# Mutations in a minibinder for a Bacteroidales helix-turn-helix protein

The target is a helix-turn-helix protein from Bacteroidales.

Target sequence: MKTNRIMDDIRSTISPEMKLQMELSVAIANRIYDILEEKGMSQKDFARLMGKTETEVSRWLSGTHNLTMATICKISAALNADVVKVADRELEPACV

Starting binder sequence: MSEREELEELGLIILEHARTRGQPREEREKGAARLKKIRELLRERGVMSDEAFARLVTNAQKDNRSPKDAIKSIVELIEEAAAQ

Computed backbone of the complex, before any changes:
């Protein structure tokens, strides 16, 4: 594949915090999609639940929308499922 | 980083700058500029034509698939173009 050095060039234009934000935005949207699928809910059902238009929820689910913490919490409460959790400290390795 | 992991990162970057509907004008313009740079790099390295890239971006913009599925589609289109 001819792409090896393309990523080096592209990465030089993207800050570490921008990459983390993109990854987080996609992860949150994917998680919400997974919850909706588990519950058998369409985006139309989700929009109705949240009191929003389908266009508004489509933006939330795009993976490019910067959701506020308040909105994330409203979604989590409405779906009765965790969307985001703070990372835990790693446990120490077990001793022999 | 594996070649597949790099393509998935590229797919993420393309998706994030293709799906700008509802964003401020400044953010849409930044996304377009980044996509133009990626297009030029892919063309210069013989990976993808400008026309194939335009169709790839249109595909990324036009549906309500999950970001995971959209990124997978982007990666597959790049792999297909690079194999030619």
């Amino acid at each position: 594949m001819k792409t090896n050095r393309i990523m080096d060039d592209i990465r030089s234009t993207i800050s570490p915090e921008m990459k983390l934000q993109m990854e987080l935005s996609v992860a949150i949207a994917n998680r919400i999609y997974d919850i909706l699928e588990e519950k058998g809910m369409s985006q139309k059902d989700f929009a109705r639940l949240m009191g929003k238009t389908e266009t508004e929820v489509s933006r939330w689910l795009s993976g490019t929308h910067n959701l506020t913490m308040a909105t994330i919490c409203k979604i989590s409460a409405a779906l009765n499922a965790d969307v985001v959790k703070v990372a835990d400290r790693e446990l120490e390795p077990a001793c022999v | 980083m594996s070649e597949r992991e790099e393509l998935e990162e590229l797919g993420l970057i393309i998706l994030e700058h293709a799906r700008t509907r509802g964003q401020p004008r400044e953010e849409r313009e930044k996304g377009a500029a980044r996509l133009k740079k990626i297009r030029e790099l892919l063309r210069e390295r013989g990976v993808m034509s400008d026309e194939a890239f335009a169709r790839l971006v249109t595909n990324a913009q036009k549906d309500n698939r999950s970001p995971k599925d959209a990124i997978k589609s982007i990666v597959e289109l790049i792999e297909e173009a690079a194999a030619q």

All structures and outcomes described here are computational predictions, untested by experiment.

## The binder's N-terminus, loops and neighbouring helices

The first mutant, M1P, leaves predicted affinity essentially unchanged. The binder's first residue only grazes target R11, and proline makes no lasting contact, so little appears to be at stake. The starting design remains the parent.

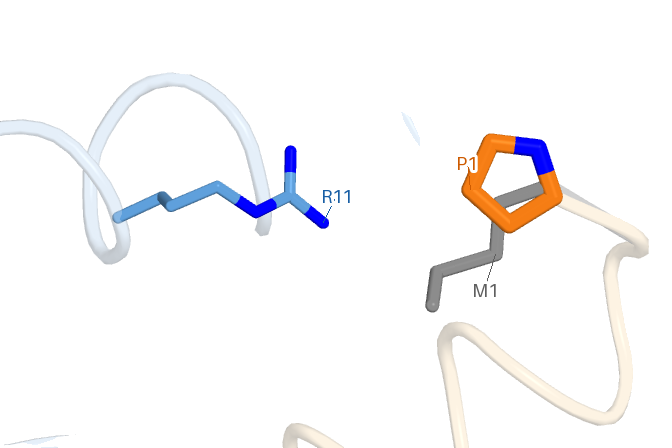
M1P beside target R11, with the old side chain in gray, the new one in orange and target residues in blue. Throughout, dashed lines are the polar contacts of just the one model drawn; only those that persist from model to model count as bonds in the text.

With I13Y and S66F together, predicted affinity is far lower. In the parent, I13 on helix 1 rests against target I10 and I14, and the loop residue S66 against target Y33. The mutant cannot be placed reliably on the target. Either aromatic ring may be too bulky, but their effects cannot be separated.

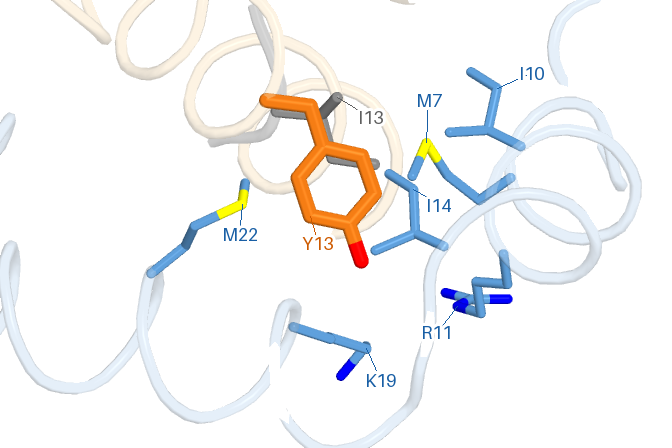
I13Y with target M7, I10, I14 and M22.

Combining R21M with R34F has little effect on predicted affinity. Loop position 21 remains marginal. On helix 2, position 34 exchanges a hydrogen bond to the backbone of target T13 for packing against target I10 and I14, possibly an even trade.

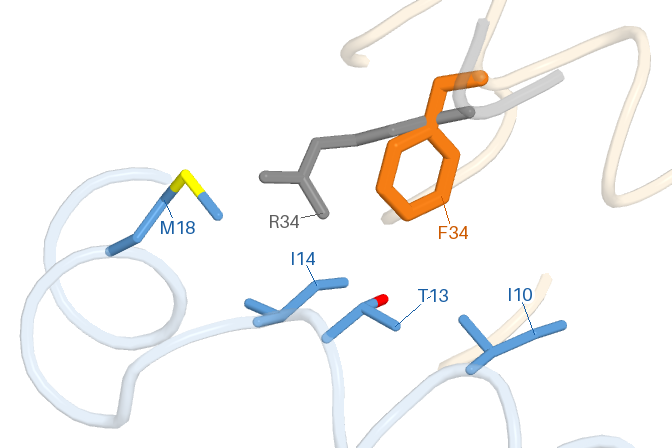
R34F with target I10, T13 and I14.

Predicted affinity also holds steady with R21Y and A82H. The tyrosine lies against target R59 and hydrogen-bonds to it, where arginine only brushed past. On helix 4, however, histidine loses the alanine's contact with target M1, and binder Q23 loses its bond to target T64. Gains and losses may cancel.

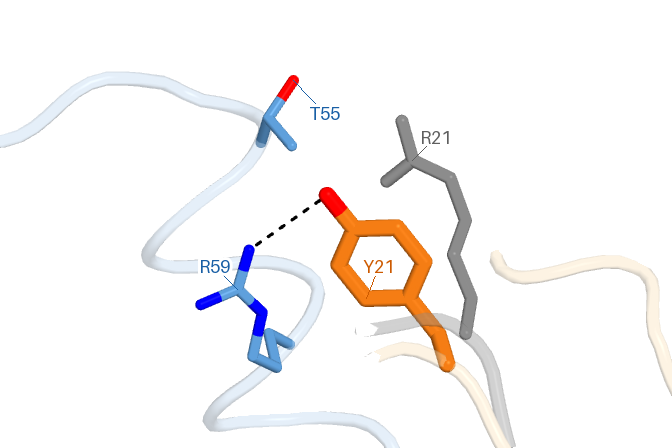
R21Y with target T55 and R59.

## Helices 1 and 4

The H17L, R21M mutant matches the parent in predicted affinity. Leucine on helix 1 settles against target M22, which histidine scarcely reached, while M21 has no stable contact. The added hydrophobic packing brings no evident net benefit.

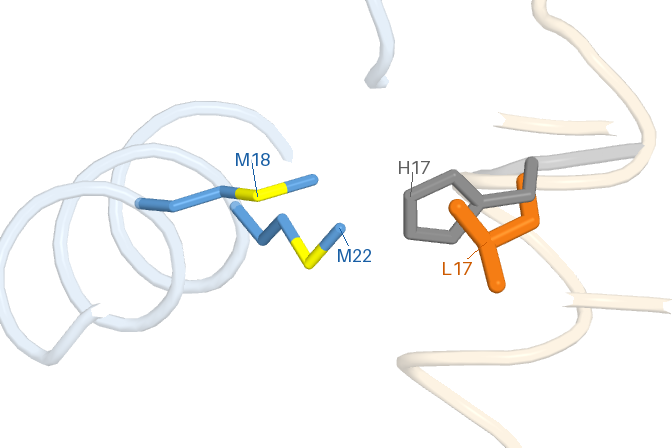
H17L with target M18 and M22.

I13N paired with I71L gives about the same predicted affinity. Asparagine leaves target I10 and I14 for target M7, and position 71 on helix 4 loses its faint contact with target V26. Binder R34 now reaches target I10, perhaps helping to compensate. Position 13 apparently need not be hydrophobic.

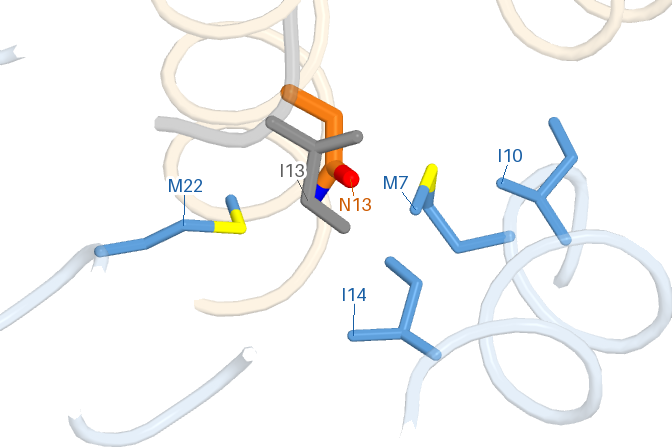
I13N with target M7, I10 and I14.

For E9Y with P67L, predicted affinity is much lower. The parent's E9 forms salt bridges with target R11 and K19, while P67, at the start of helix 4, nestles against target V26, A29, N30 and Y33. No dependable binding arrangement emerges for the mutant. Lost charge pairing or a poor fit at position 67 could each be responsible.

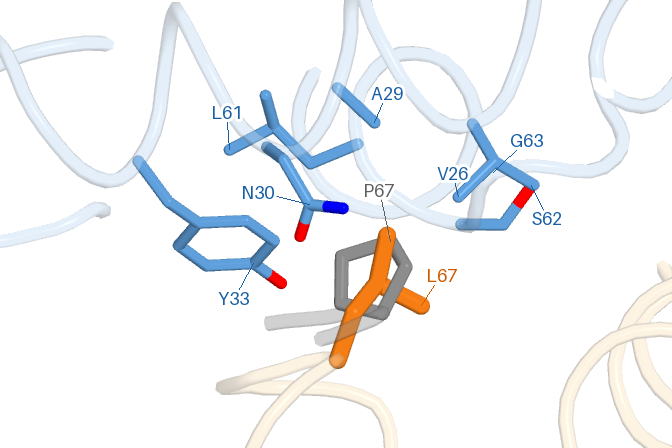
P67L with target V26, A29, N30 and Y33.

Predicted affinity is lower when E6R accompanies L15A. Arginine hydrogen-bonds to target T3 but gives up the glutamate's salt bridge with target R11, and its positive charge may be unwelcome there. Position 15 stays peripheral, although binder R19 loses its packing against target S62 and T64, so either mutation could contribute.

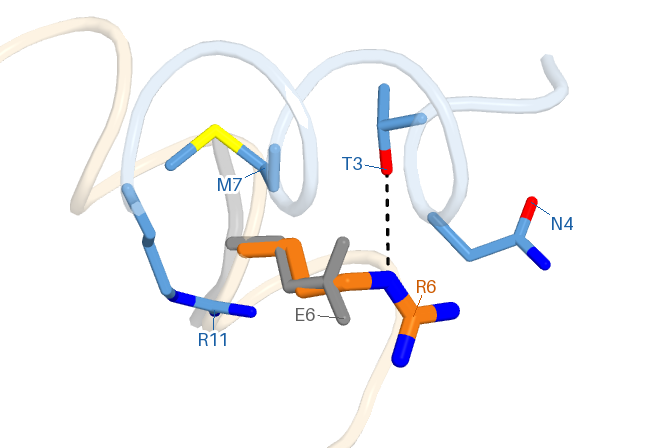
E6R with target T3, N4, M7 and R11.

E16M alone makes no appreciable difference to predicted affinity. Methionine lies against target M22 and T64 just as glutamate does, suggesting that this helix 1 position does not need a charge.

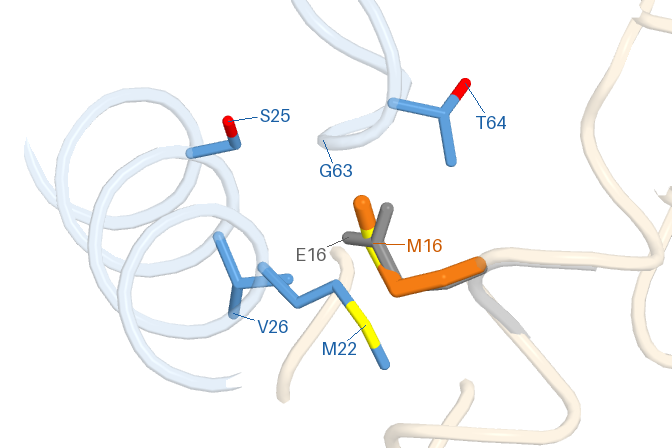
E16M with target M22 and T64.

The mutant carrying M1L and L12W has far lower predicted affinity. Position 1 still only skims target R11. On helix 1, L12 fits against target M22, E23 and V26, whereas tryptophan retains only E23. The large ring is the likelier cause, since it forfeits the hydrophobic partners and position 1 has already tolerated proline.

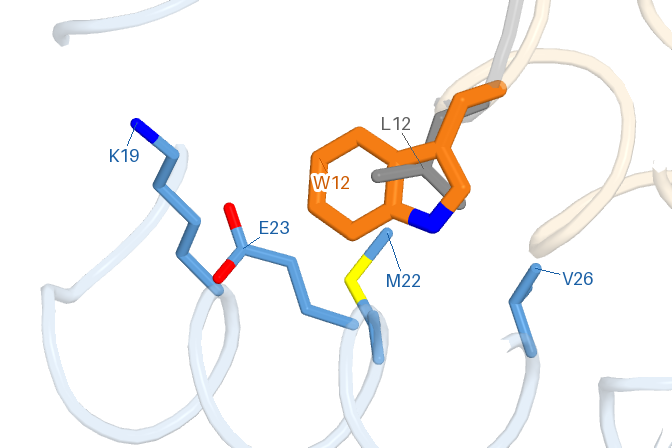
L12W with target M22, E23 and V26.

## Helix 2 and the surrounding interface

With R45H and K68R, predicted affinity is higher. On helix 2, histidine keeps the packing against target I6 but loses the salt bridge to target D9. On helix 4, arginine preserves the backbone hydrogen bond to target N30, packs against that residue and adds a salt bridge to target D34. Arginine's longer reach is a plausible explanation, though neither mutation is tested alone. This mutant becomes the parent.

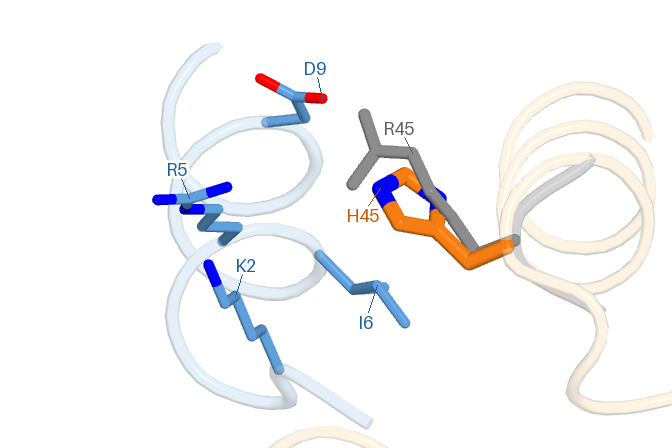
R45H with target I6 and D9.

Adding L10V and L15Y on helix 1 leaves predicted affinity about level. Valine touches target I10 as well as M7, and tyrosine packs against target T64 and hydrogen-bonds to the backbone of target S62. Other contacts shift, with binder E6 approaching the like-charged target D8, which may offset the gains. The parent is retained.

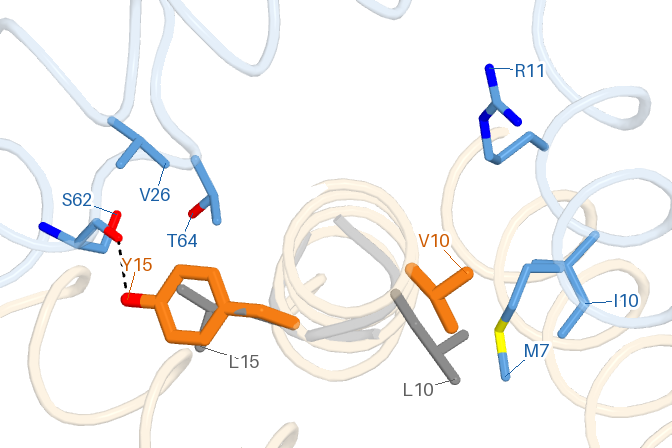
L10V and L15Y with target M7, I10, S62 and T64.

The single mutation K37F yields higher predicted affinity. Lysine on helix 2 touches only target T13, while phenylalanine spreads across target D9, I10 and T13. The ring probably buries more of this helical face, including the hydrophobic I10. F37 is carried forward in the new parent.

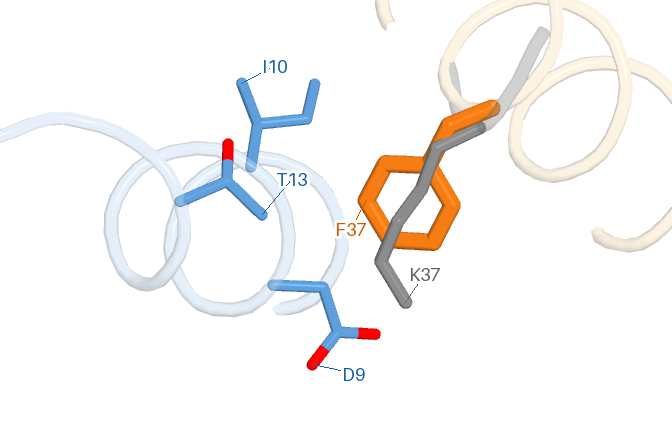
K37F with target D9, I10 and T13.

D63G is neutral for predicted affinity and is not retained. The loop aspartate has only glancing contacts with target Y33, Q43 and S58, so removing its side chain seems to cost little.

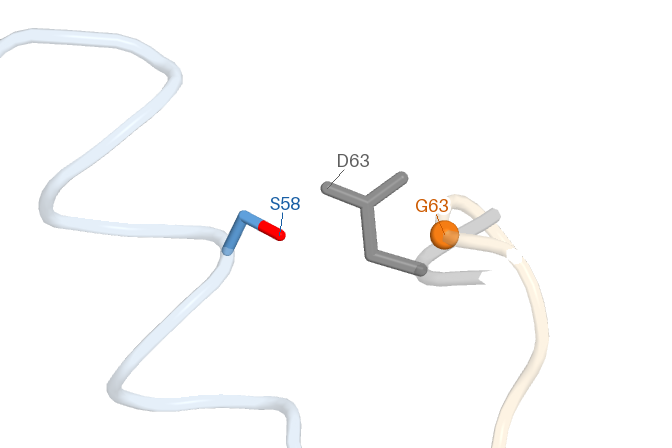
D63G with target S58.

## The amino ends of helices 1 and 4

Together, E6K and E9S result in lower predicted affinity. Lysine hydrogen-bonds to target N4, and serine scarcely reaches target M7 and K19. The salt bridges from these positions to target R11 and K19 disappear. As with E6R, a positive charge near R11 may hurt, but so may the loss of E9.

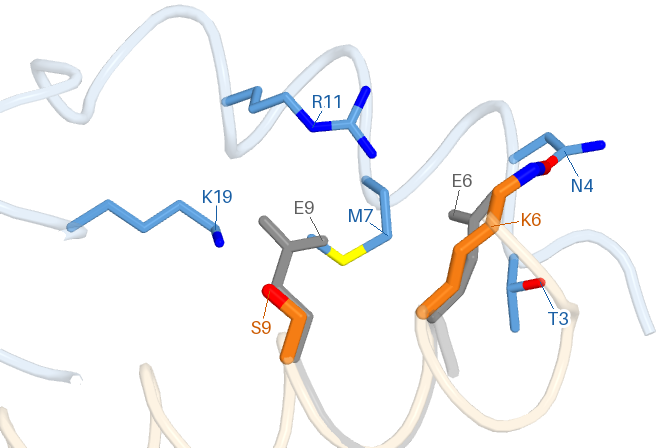
E6K and E9S with target N4, M7, R11 and K19.

Predicted affinity is far lower with P67M alone. Methionine keeps target V26 but leaves A29, N30 and Y33 for target S62 and G63, forming a backbone hydrogen bond with target L61. Proline's compact, rigid ring probably both fits this site and sets the start of helix 4. That reading also fits the earlier mutant containing P67L.

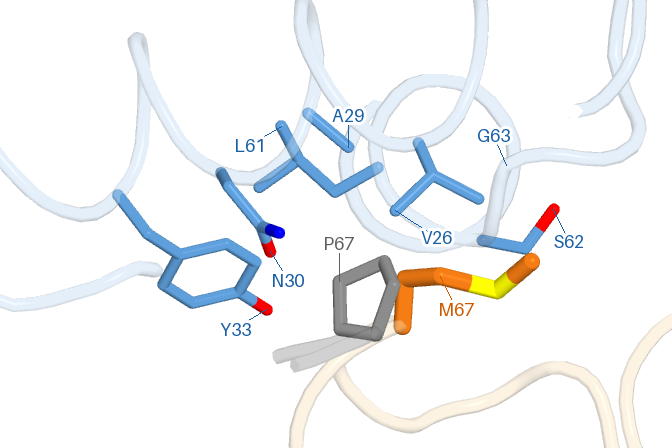
P67M with target V26, A29, N30, Y33, S62 and G63.

The pair E6N and E16V gives higher predicted affinity. Asparagine replaces the salt bridge with hydrogen bonds to target T3, N4 and R11, while valine keeps the packing against target M22 and T64. A short, neutral amide may suit these polar neighbours, and valine their less polar counterpart, but the benefit cannot be assigned to either. Both mutations enter the parent.

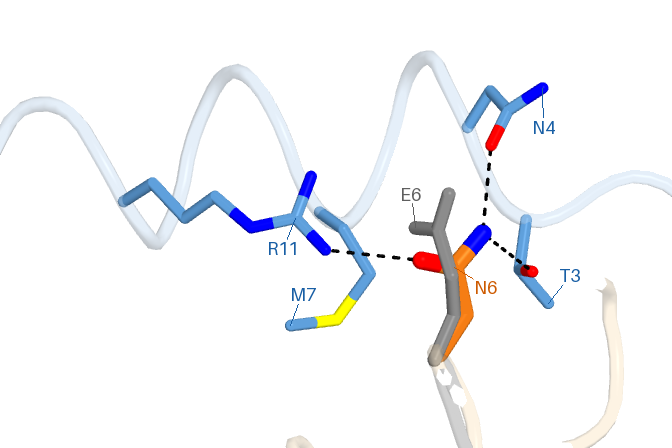
E6N with target T3, N4, M7 and R11.

Reverting two positions with N6E and F37K brings lower predicted affinity. Glutamate regains its salt bridge to target R11 but loses the asparagine's hydrogen bonds, and lysine makes no lasting contact in place of the ring. This agrees with the earlier benefit of F37 without establishing a separate one for N6. The parent stands.

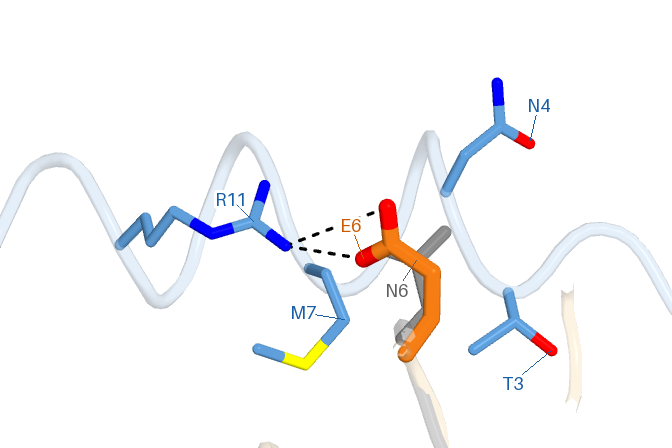
N6E with target T3, N4, M7 and R11.

## The complete interface

The best design carries E6N, E16V, K37F, R45H and K68R. Its predicted affinity is far higher than that of the starting design, and its interface is modelled with confidence.

Final binder sequence: MSERENLEELGLIILVHARTRGQPREEREKGAARLKFIRELLREHGVMSDEAFARLVTNAQKDNRSPRDAIKSIVELIEEAAAQ

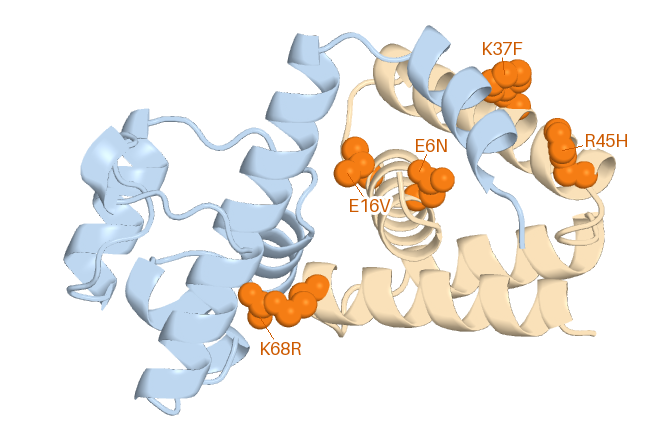
The final complex, with the target in pale blue, the binder in pale orange and side chains that differ from the start as orange spheres.

Along the target's N-terminal helix, the predictions favor hydrophobic cover from binder helix 2. The clearest case is phenylalanine at position 37, which joins I38 and L41 around target I10. On helix 1, they favor a neutral hydrogen-bonding residue at position 6 together with valine at 16, and support keeping an acidic residue at 9, opposite target R11 and K19. Position 12 appears to need a moderate aliphatic side chain, such as leucine, against target M22 and V26.

On helix 4, the predictions favor proline at position 67, against target V26, A29, N30 and Y33. Beside it they favor arginine at 68, reaching target D34, although this is seen only together with H45.

The predictions argue most directly against replacing P67 with a longer side chain. Paired mutations also counsel against tryptophan at 12, positive charge at 6, removing the charge at 9, and aromatic rings at both 13 and 66. Binder positions 1, 21 and 63 tolerate the changes tried, and extra contacts from positions 15, 17 and 21 bring no net predicted gain in the combinations examined.